# Editing a nanobody against a DUF6455 protein

The target is a DUF6455 domain-containing protein from Oricola.

Target sequence: MGILARIADRMDRQSHLMDAMMDRLEVDREALAMDTCGARLEAAARSCLMCRDSEECGRWLDGKDDTAPTFCPNIQVFELHRK

Starting nanobody, numbered sequentially along the chain: QVQLQESGGGLVQPGGSLRLSCAASGDVFGIFREGWYRQSPGKQRELVATIIFGILAFHVYSVKGRFTISRENAKNAWYLQMNSLKPEDTGVYYCHAVTFDDEESWGQGTQVTVSS

Computed backbone of the complex, before any changes:
């Protein structure tokens, strides 16, 4: 009950943060998904699921911060596939 | 364990549409990736579309713009809307799920036939 429900809640929360982050960075989602037959996208999603900087991610997304989001474990792969 | 059941297959003319449904039951918490694969006679099963992390949809090039995968979180179900169907889309369509700890589940398949 508790652990599976907690995992589901975290997956929902972290996926919305990843979705918003990719939108703001203008990531080419199709290019990322095609990379290494989808393995790169899956690894990025799993990194976001386990990310410990969710509060900083939310603040960056809410603000007008013009600096790179270096707290994000996926910053390099997102930059690789920016449009 | 996750159990998957497909529905919605059938016979349709070229240019037609079908909507496939996948219903998931059992230990459905933690499904990390869900999707649709298809298999034509004599070929290997191939990915058609997938949703990763509940929101990151991907469609293979041959179906992009014609097929749309979607998920209904409240019902543990996902769908494949197939428009502008071609004879090349003929095959058995399987729904697929992978949990965050890499446990895979497959449906039994539903036949889609596109023929005049």
């Amino acid at each position: 009950m508790g652990i599976l429900a907690r995992i589901a809640d975290r997956m929902d929360r972290q996926s919305h943060l990843m979705d918003a982050m990719m939108d703001r960075l203008e990531v080419d989602r199709e290019a990322l998904a095609m990379d290494t037959c989808g393995a790169r996208l899956e690894a990025a999603a799993r990194s976001c699921l386990m990310c410990r900087d969710s509060e900083e991610c939310g603040r960056w997304l809410d603000g007008k911060d013009d600096t790179a989001p270096t707290f994000c474990p996926n910053i390099q792969v997102f930059e690789l596939h920016r449009k | 364990q996750v159990q998957l059941q497909e529905s919605g297959g059938g016979l349709v003319q070229p240019g037609g549409s079908l909507r496939l449904s996948c219903a998931a039951s059992g230990d459905v918490f933690g499904i990390f990736r869900e999707g649709w694969y298809r298999q034509s006679p004599g070929k290997q099963r191939e990915l058609v579309a997938t949703i990763i992390f509940g929101i990151l949809a991907f469609h293979v090039y041959s179906v992009k713009g014609r097929f749309t995968i979607s998920r209904e979180n409240a019902k543990n179900a996902w769908y494949l809307q197939m428009n502008s169907l071609k004879p090349e889309d003929t095959g058995v369509y399987y729904c697929h799920a992978v949990t965050f700890d890499d446990e895979e589940s497959w449906g039994q398949g539903t036949q889609v036939t596109v023929s005049s």

All structures and binding effects here are inferred by computation, and none has been measured.

1. The first design makes the edit V98L in the nanobody's CDR3, where the valine has no consistent contact with the target. Against the baseline (the best design so far, here the starting sequence), V98L likely ties on predicted binding. The longer leucine just grazes the target's E42 and R46, probably too lightly to bury much surface. V98 stays.

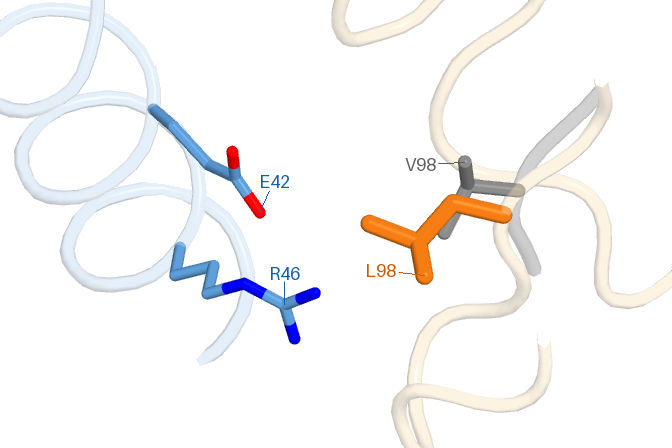
V98L near the target's E42 and R46, with the old side chain in gray, the new one in orange and target residues in blue. Only one of the repeated predictions is pictured each time, with dashes for its possible hydrogen bonds; the discussion ignores those that don't recur across predictions.

2. This design combines F32Q in CDR1 with D102L in CDR3. F32 nestles among the target's M11, E42, A45, R46 and L49, while D102 forms a salt bridge with R46 and sits near the like-charged E42. The pair lowers predicted affinity relative to the baseline, and the model cannot place the binder reliably. Making a well-surrounded aromatic residue polar could be costly, as could removing a salt bridge, but the two effects can't be separated. Neither edit is kept.

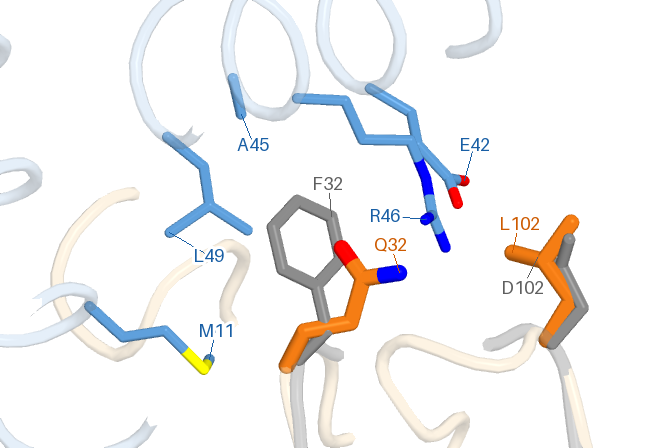
F32Q and D102L, laid onto the earlier design's pose, with the target's M11, E42, A45, R46 and L49.

3. G30S adds a small polar side chain in CDR1, where the glycine only brushes the target's M11. When introduced into this binder, it is predicted to impair binding. No dependable pose emerges, so there are no new contacts to read. Glycine allows backbone angles that other residues resist, and the loop may need that freedom. G30 stays.

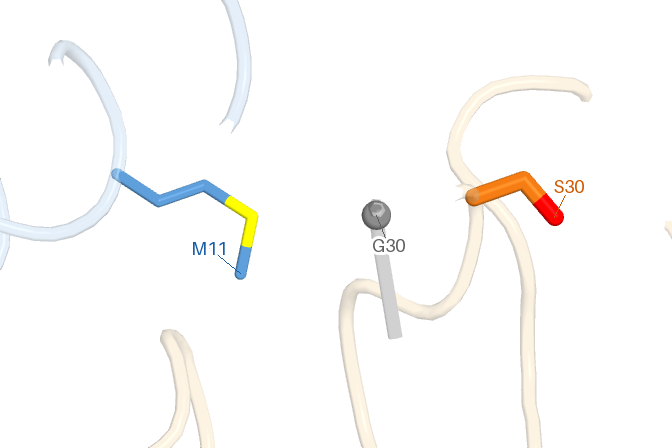
G30S beside the target's M11.

4. I52N changes a CDR2 isoleucine that rests against the target's L41. In this binder, the edit reduces predicted binding and leaves the pose uncertain. Asparagine is similar in size but polar, and a leucine side chain offers its amide no hydrogen-bond partner, so the loss of a hydrophobic contact is a plausible cause. The edit is dropped.

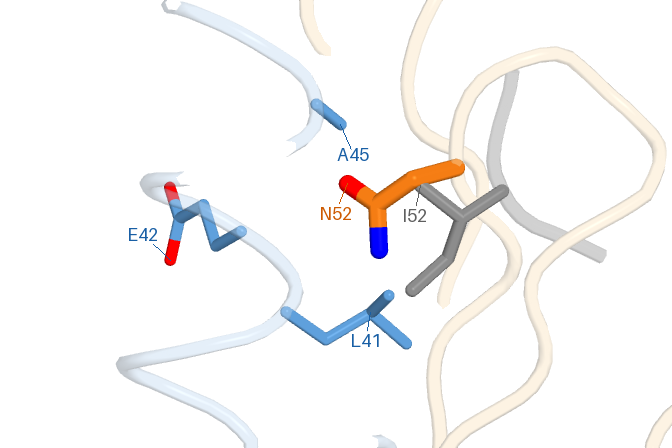
I52N with the target's L41, E42 and A45.

5. Next come G30M in CDR1 and F58I in CDR2. The glycine lies at the edge of the target's M11, and the phenylalanine covers its A33 and M34. Placed in the baseline, the pair appears unfavorable to predicted binding, again without a trustworthy pose. Serine was already poorly tolerated at position 30, so methionine there could be enough, and we learn little about F58I itself. Both are discarded.

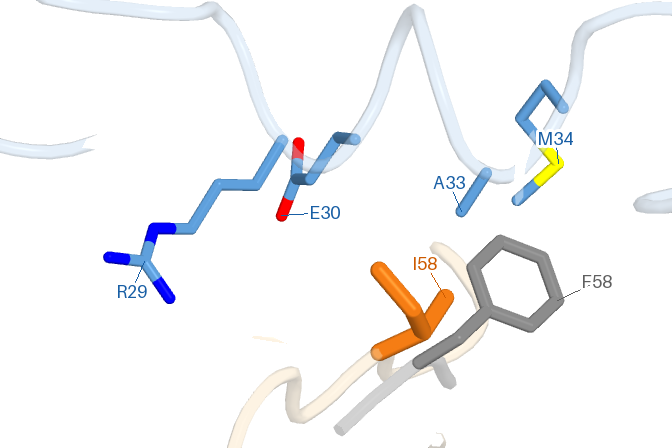
F58I with the target's R29, E30, A33 and M34.

6. G54K and I55F change neighbors in CDR2. G54 has no regular partner, and I55 leans on the target's S15 and D19. Against the baseline, the pair likely wins on predicted binding. K54 lies along the target's M11 and D12 and forms a salt bridge with D12, while F55 keeps S15 and D19 and adds M18 and M22. The binder's I52 loses touch with L41. Lysine opposite an acid and an aromatic ring against methionines are both good chemical matches, so either could supply the gain. This design becomes the baseline.

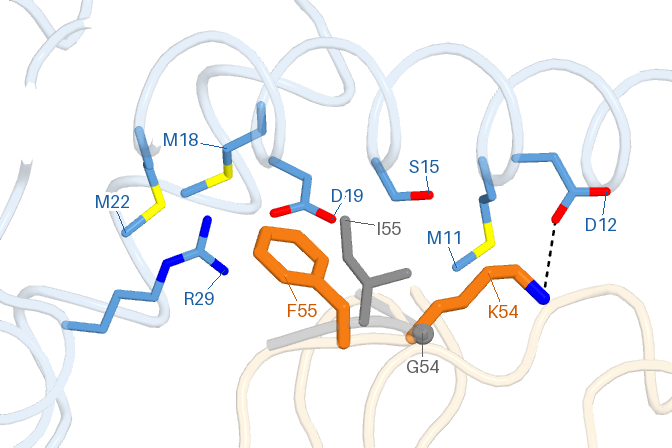
G54K and I55F with the target's M11, D12, S15, M18, D19 and M22.

7. I52H and L56V also sit in CDR2. In the current baseline, I52 touches the target's E42, and L56 reaches M18, M22 and L41. Together the edits lower predicted affinity. H52 meets L41, and the shorter V56 holds M22 and L41 but misses M18. The binder's F55 also leaves M18 and M22 for the target's H16. Thinner coverage of those methionines may explain the loss, though a more polar residue at 52 could contribute too. The baseline stands.

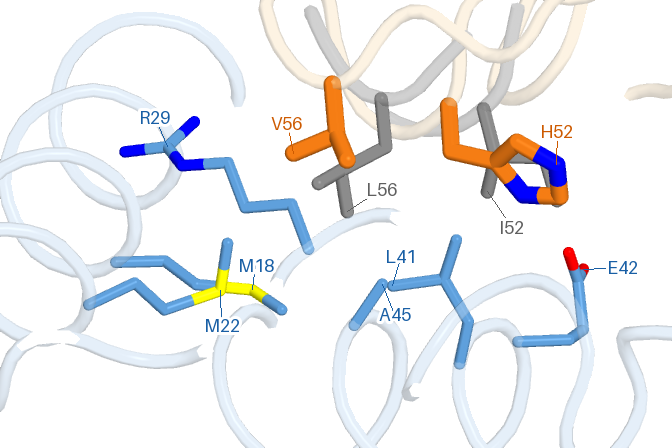
I52H and L56V with the target's M18, M22, L41 and E42.

8. V98L returns, now in a binder carrying K54 and F55. The CDR3 valine still has no lasting contact with the target. The edit has no appreciable effect on predicted binding. As before, leucine only skims the target's E42 and R46, which suggests that a little more hydrophobic bulk beside these charged residues buys nothing. Valine is retained.

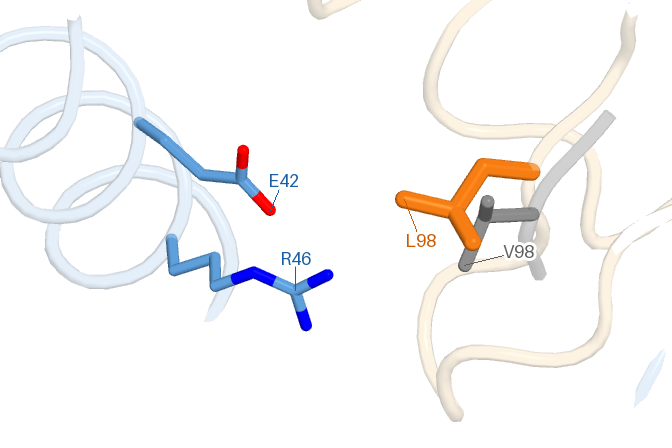
V98L near the target's E42 and R46.

9. This design pairs F53V with F58Y in CDR2. F53 sits between target helices, touching M11, Q14, S15, M18, A45, C48 and L49, while F58 lies over A33 and M34. In this binder, the pair reduces predicted binding, and the complex can't be modelled with confidence. Valine may be too short for the hydrophobic site at 53, or the tyrosine hydroxyl may fit poorly at 58. Neither is carried forward.

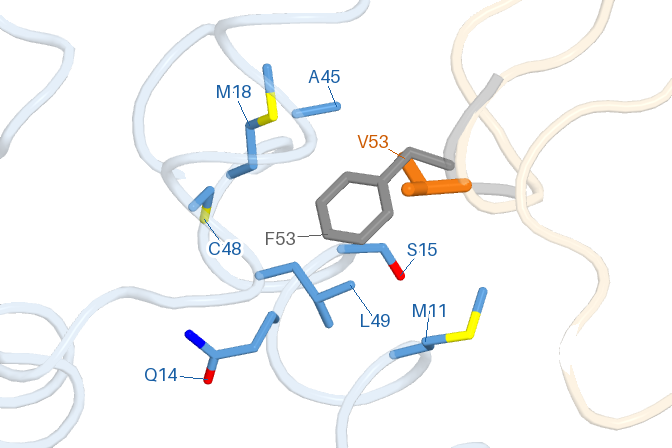
F53V with the target's M11, Q14, S15, M18, A45, C48 and L49.

10. F53L, on its own, puts leucine in place of that same ring, wedged between the target's M11 to M18 stretch and its A45, C48 and L49. In the baseline, the edit appears favorable to predicted binding. L53 touches less, keeping M11, S15 and A45, but other binder residues draw in: R33 against the target's E42, I52 against L41 and F58 against C37. Leucine may be long enough to occupy the site yet compact enough to let the surrounding surfaces settle together. L53 joins the baseline.

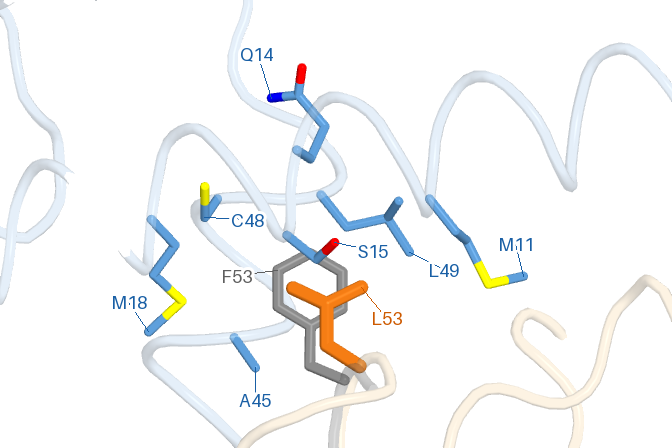
F53L with the target's M11, Q14, S15, M18, A45, C48 and L49.

11. F29W and R33S both alter CDR1. F29 contacts the target's L4 and A8, and R33 lies against E42 and forms a salt bridge with it. Against the baseline, the pair likely loses on predicted binding, and by a wide margin. W29 keeps L4 but trades A8 for A5, S33 has no stable contact, and the backbone of the binder's F100 loses its hydrogen bond to the target's R46. The bulkier ring may disturb the fit, or the salt bridge may be missed; this design can't say which. Both edits are set aside.

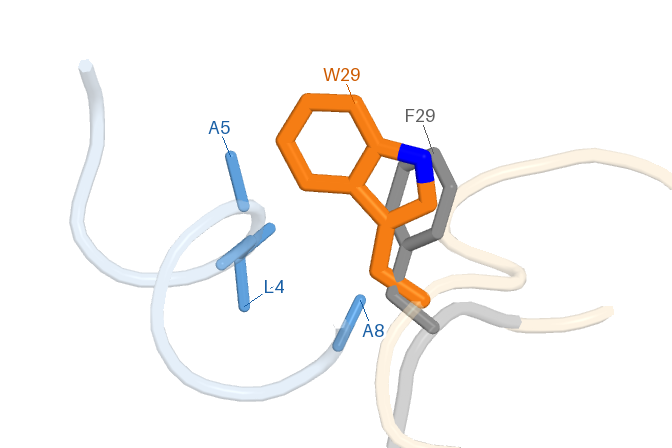
F29W with the target's L4, A5 and A8.

12. F100W enlarges a CDR3 aromatic residue that rests on the target's I7 and hydrogen-bonds through its backbone to R46. The edit raises predicted affinity over the baseline. W100 keeps both interactions, while the binder's F29 loses contact with the target's L4. With no new partner, the contacts don't explain the gain, though the broader indole may cover the surface around I7 more fully. W100 is carried forward.

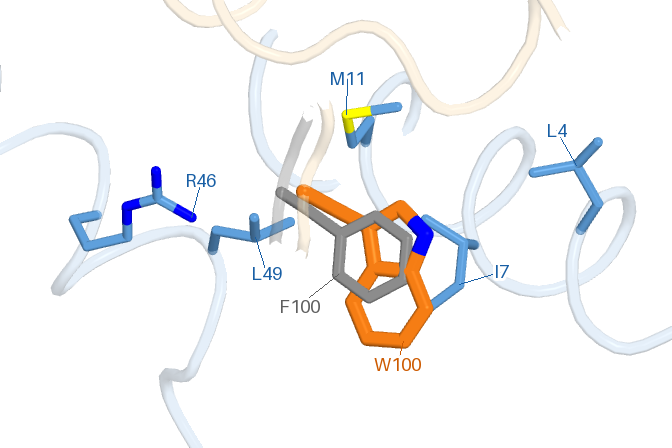
F100W with the target's L4, I7, M11, R46 and L49.

13. L53F restores the original CDR2 residue, now with W100 present. The leucine it replaces touches the target's M11, S15 and A45. When introduced into this binder, the edit is predicted to impair binding. The ring regains Q14, M18, C48 and L49, but the binder's R33 and I52 lose their close fit against the target's E42, and F58 leaves C37. This largely mirrors design 10 and supports the idea that a residue can touch more of the target while making its neighbors fit less well. L53 stays.

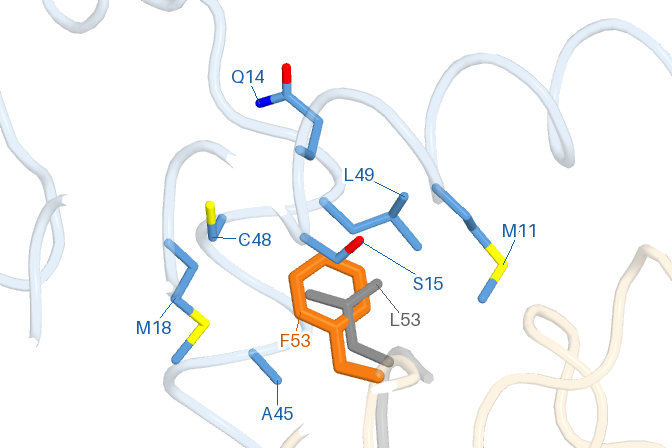
L53F with the target's M11, Q14, S15, M18, A45, C48 and L49.

14. V28A and R33S shorten two CDR1 side chains. V28 has no persistent target contact, while R33 lies against the target's E42 and pairs with its charge. In this binder, the combination boosts predicted binding. A28 remains out of contact and S33 only grazes E42, but the pose shifts. The framework's Y37 now hydrogen-bonds to the backbone of the target's C37, the framework's L47 meets A33, and the binder's I52 moves from E42 to A45. The binder's D27 and F29 let go of the target's L4 and A8, respectively.

Removing the long arginine may let the framework come closer, although neither edit is tested alone. Since R33S also appeared in design 11, suspicion for that loss shifts toward F29W, with the caveat that the backgrounds differ. Both edits enter the baseline.

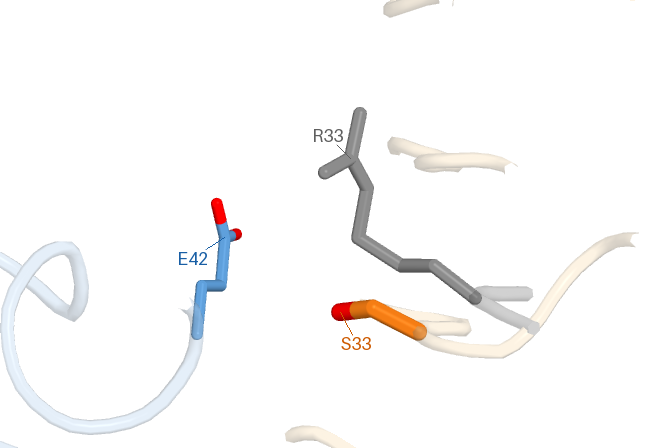
R33S beside the target's E42.

15. K54T and L56V trim CDR2. In the shifted pose, K54 touches the target's M11 and no longer bridges to D12, while L56 lies against S15, M18 and D19. Placed in the baseline, the pair appears strongly unfavorable to predicted binding. T54 still reaches M11, but V56 has no consistent contact, and the binder's L53 slips off M11. Valine at 56 also missed M18 in design 7, so leucine's reach may matter, though both designs include another edit. K54 and L56 remain.

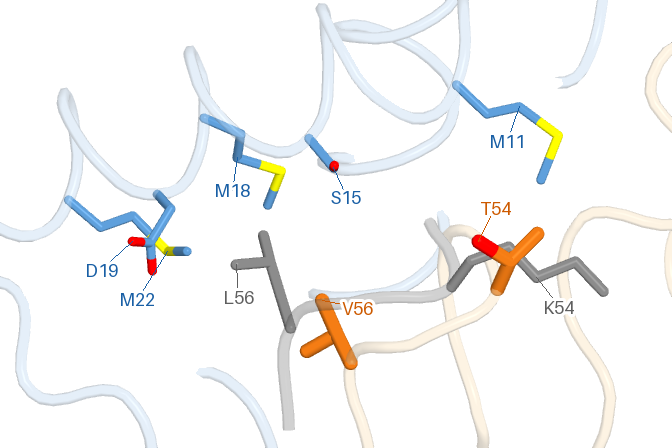
K54T and L56V with the target's M11, S15, M18, D19 and M22.

16. H59T replaces a CDR2 histidine that makes only glancing contact with the target's E30. Against the baseline, it likely loses heavily on predicted binding. T59 has no steady partner, and the binder's L53 picks up the target's A45. These small changes don't account for so large a drop; perhaps histidine supports the binder's own structure beside F58. H59 is kept.

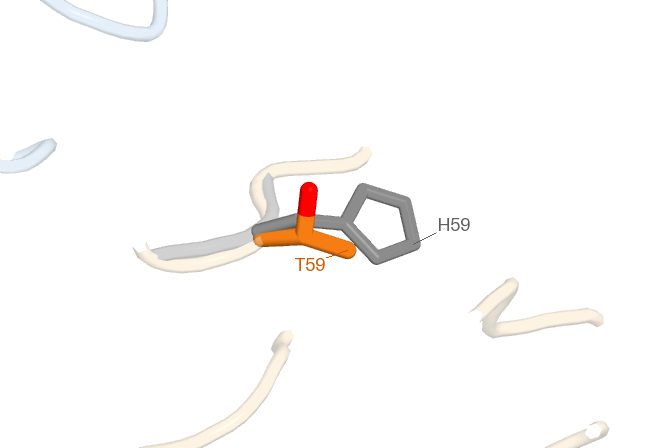
H59T, with the old binder laid onto the new pose and no target residue close enough to draw.

17. G30A in CDR1 comes with W100I in CDR3. G30 brushes the target's M11, and W100 covers I7 while its backbone hydrogen-bonds to R46. The pair sharply lowers predicted affinity. A30 makes no regular contact, and I100 keeps I7 but loses the hydrogen bond. The pose shifts, separating the binder's F32 from M11, Y37 from C37 and L47 from A33. The binder's I52 and L53 gain E42 and A45, and the salt bridge from K54 to the target's D12 returns, apparently without making up the loss. Either edit could be responsible, and both are dropped.

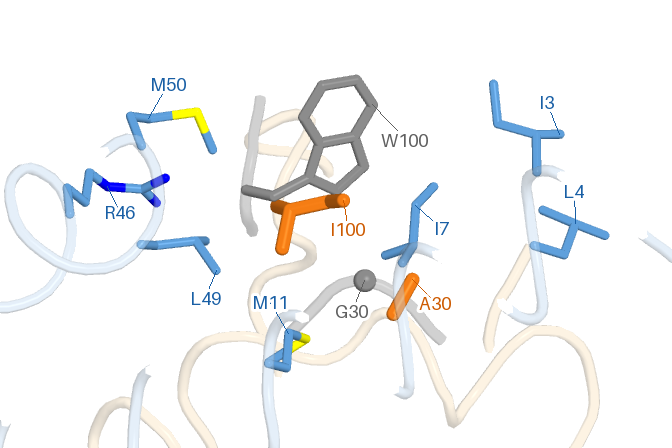
G30A and W100I with the target's I3, L4, I7, M11, R46, L49 and M50.

18. Here W100I is paired with V98L, also in CDR3. V98 now lightly touches the target's E42, and W100 has its usual contacts with I7 and R46. When introduced into this binder, the pair is predicted to impair binding severely. L98 skims R46, and I100 touches I7 and M11 but again loses the backbone hydrogen bond. The pose shifts, with the same gains and losses elsewhere as in design 17. Because V98L was neutral on earlier baselines, W100I is the likelier cause: a compact, branched side chain may not seat CDR3 as an aromatic ring does. The baseline is unchanged.

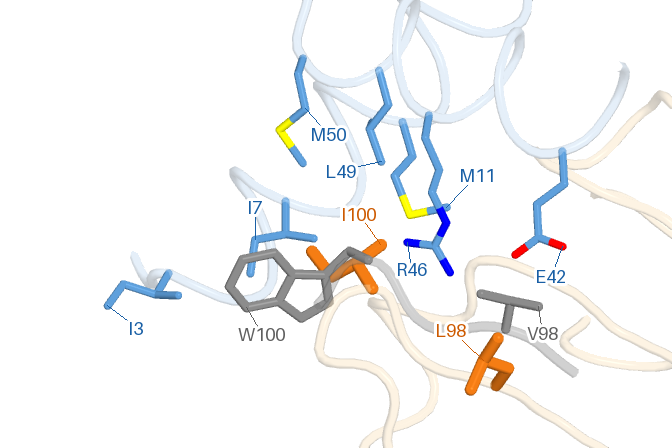
V98L and W100I with the target's I3, I7, M11, E42, R46, L49 and M50.

The best overall is design 14, which carries V28A, R33S, F53L, G54K, I55F and F100W. It has a confidently modelled interface and is predicted to bind far better than the starting nanobody.

Final sequence: QVQLQESGGGLVQPGGSLRLSCAASGDAFGIFSEGWYRQSPGKQRELVATIILKFLAFHVYSVKGRFTISRENAKNAWYLQMNSLKPEDTGVYYCHAVTWDDEESWGQGTQVTVSS

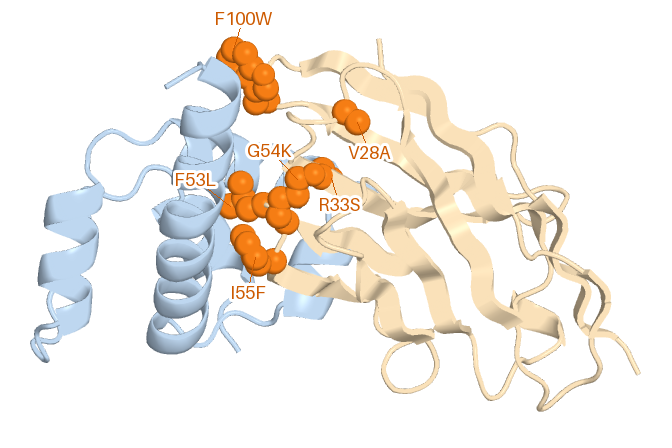
The whole final complex, with the target in pale blue, the binder in pale orange and the side chains that differ from the start as orange spheres.

The predictions favor a binder that lays well-fitted hydrophobic side chains across this target's helices. In CDR2, that means isoleucine at 52 against the target's L41 and A45, and leucine in preference to phenylalanine at 53, against M11, Q14, S15 and L49. K54 and F55, favored as a pair, cover the target's M11, D12 and S15. L56 reaches M18 and D19, and F58 spans M22, R29, A33 and L41.

In the other loops, the favored design has aromatic rings at 29 against the target's L4 and at 32 against M11, A45 and R46. Tryptophan is preferred at 100, covering the target's I7 with its backbone bonded to R46, which the binder's D102 also touches. Small residues at 28 and 33 accompany a pose with added framework contacts, Y37 to the backbone of the target's C37 and L47 to A33. The framework's V60 and Y61 also meet the target's M34, with Y61 hydrogen-bonding to D28 and K64 forming a salt bridge with E30.

The predictions argue against replacing the binder's G30, making position 52 polar or putting threonine at 59. On evidence from paired edits, they also discourage isoleucine at 100, valine at 56 and tryptophan at 29. Extra contacts and salt bridges don't reliably raise predicted affinity here, so each side chain is best judged by how it lets the rest of the interface fit.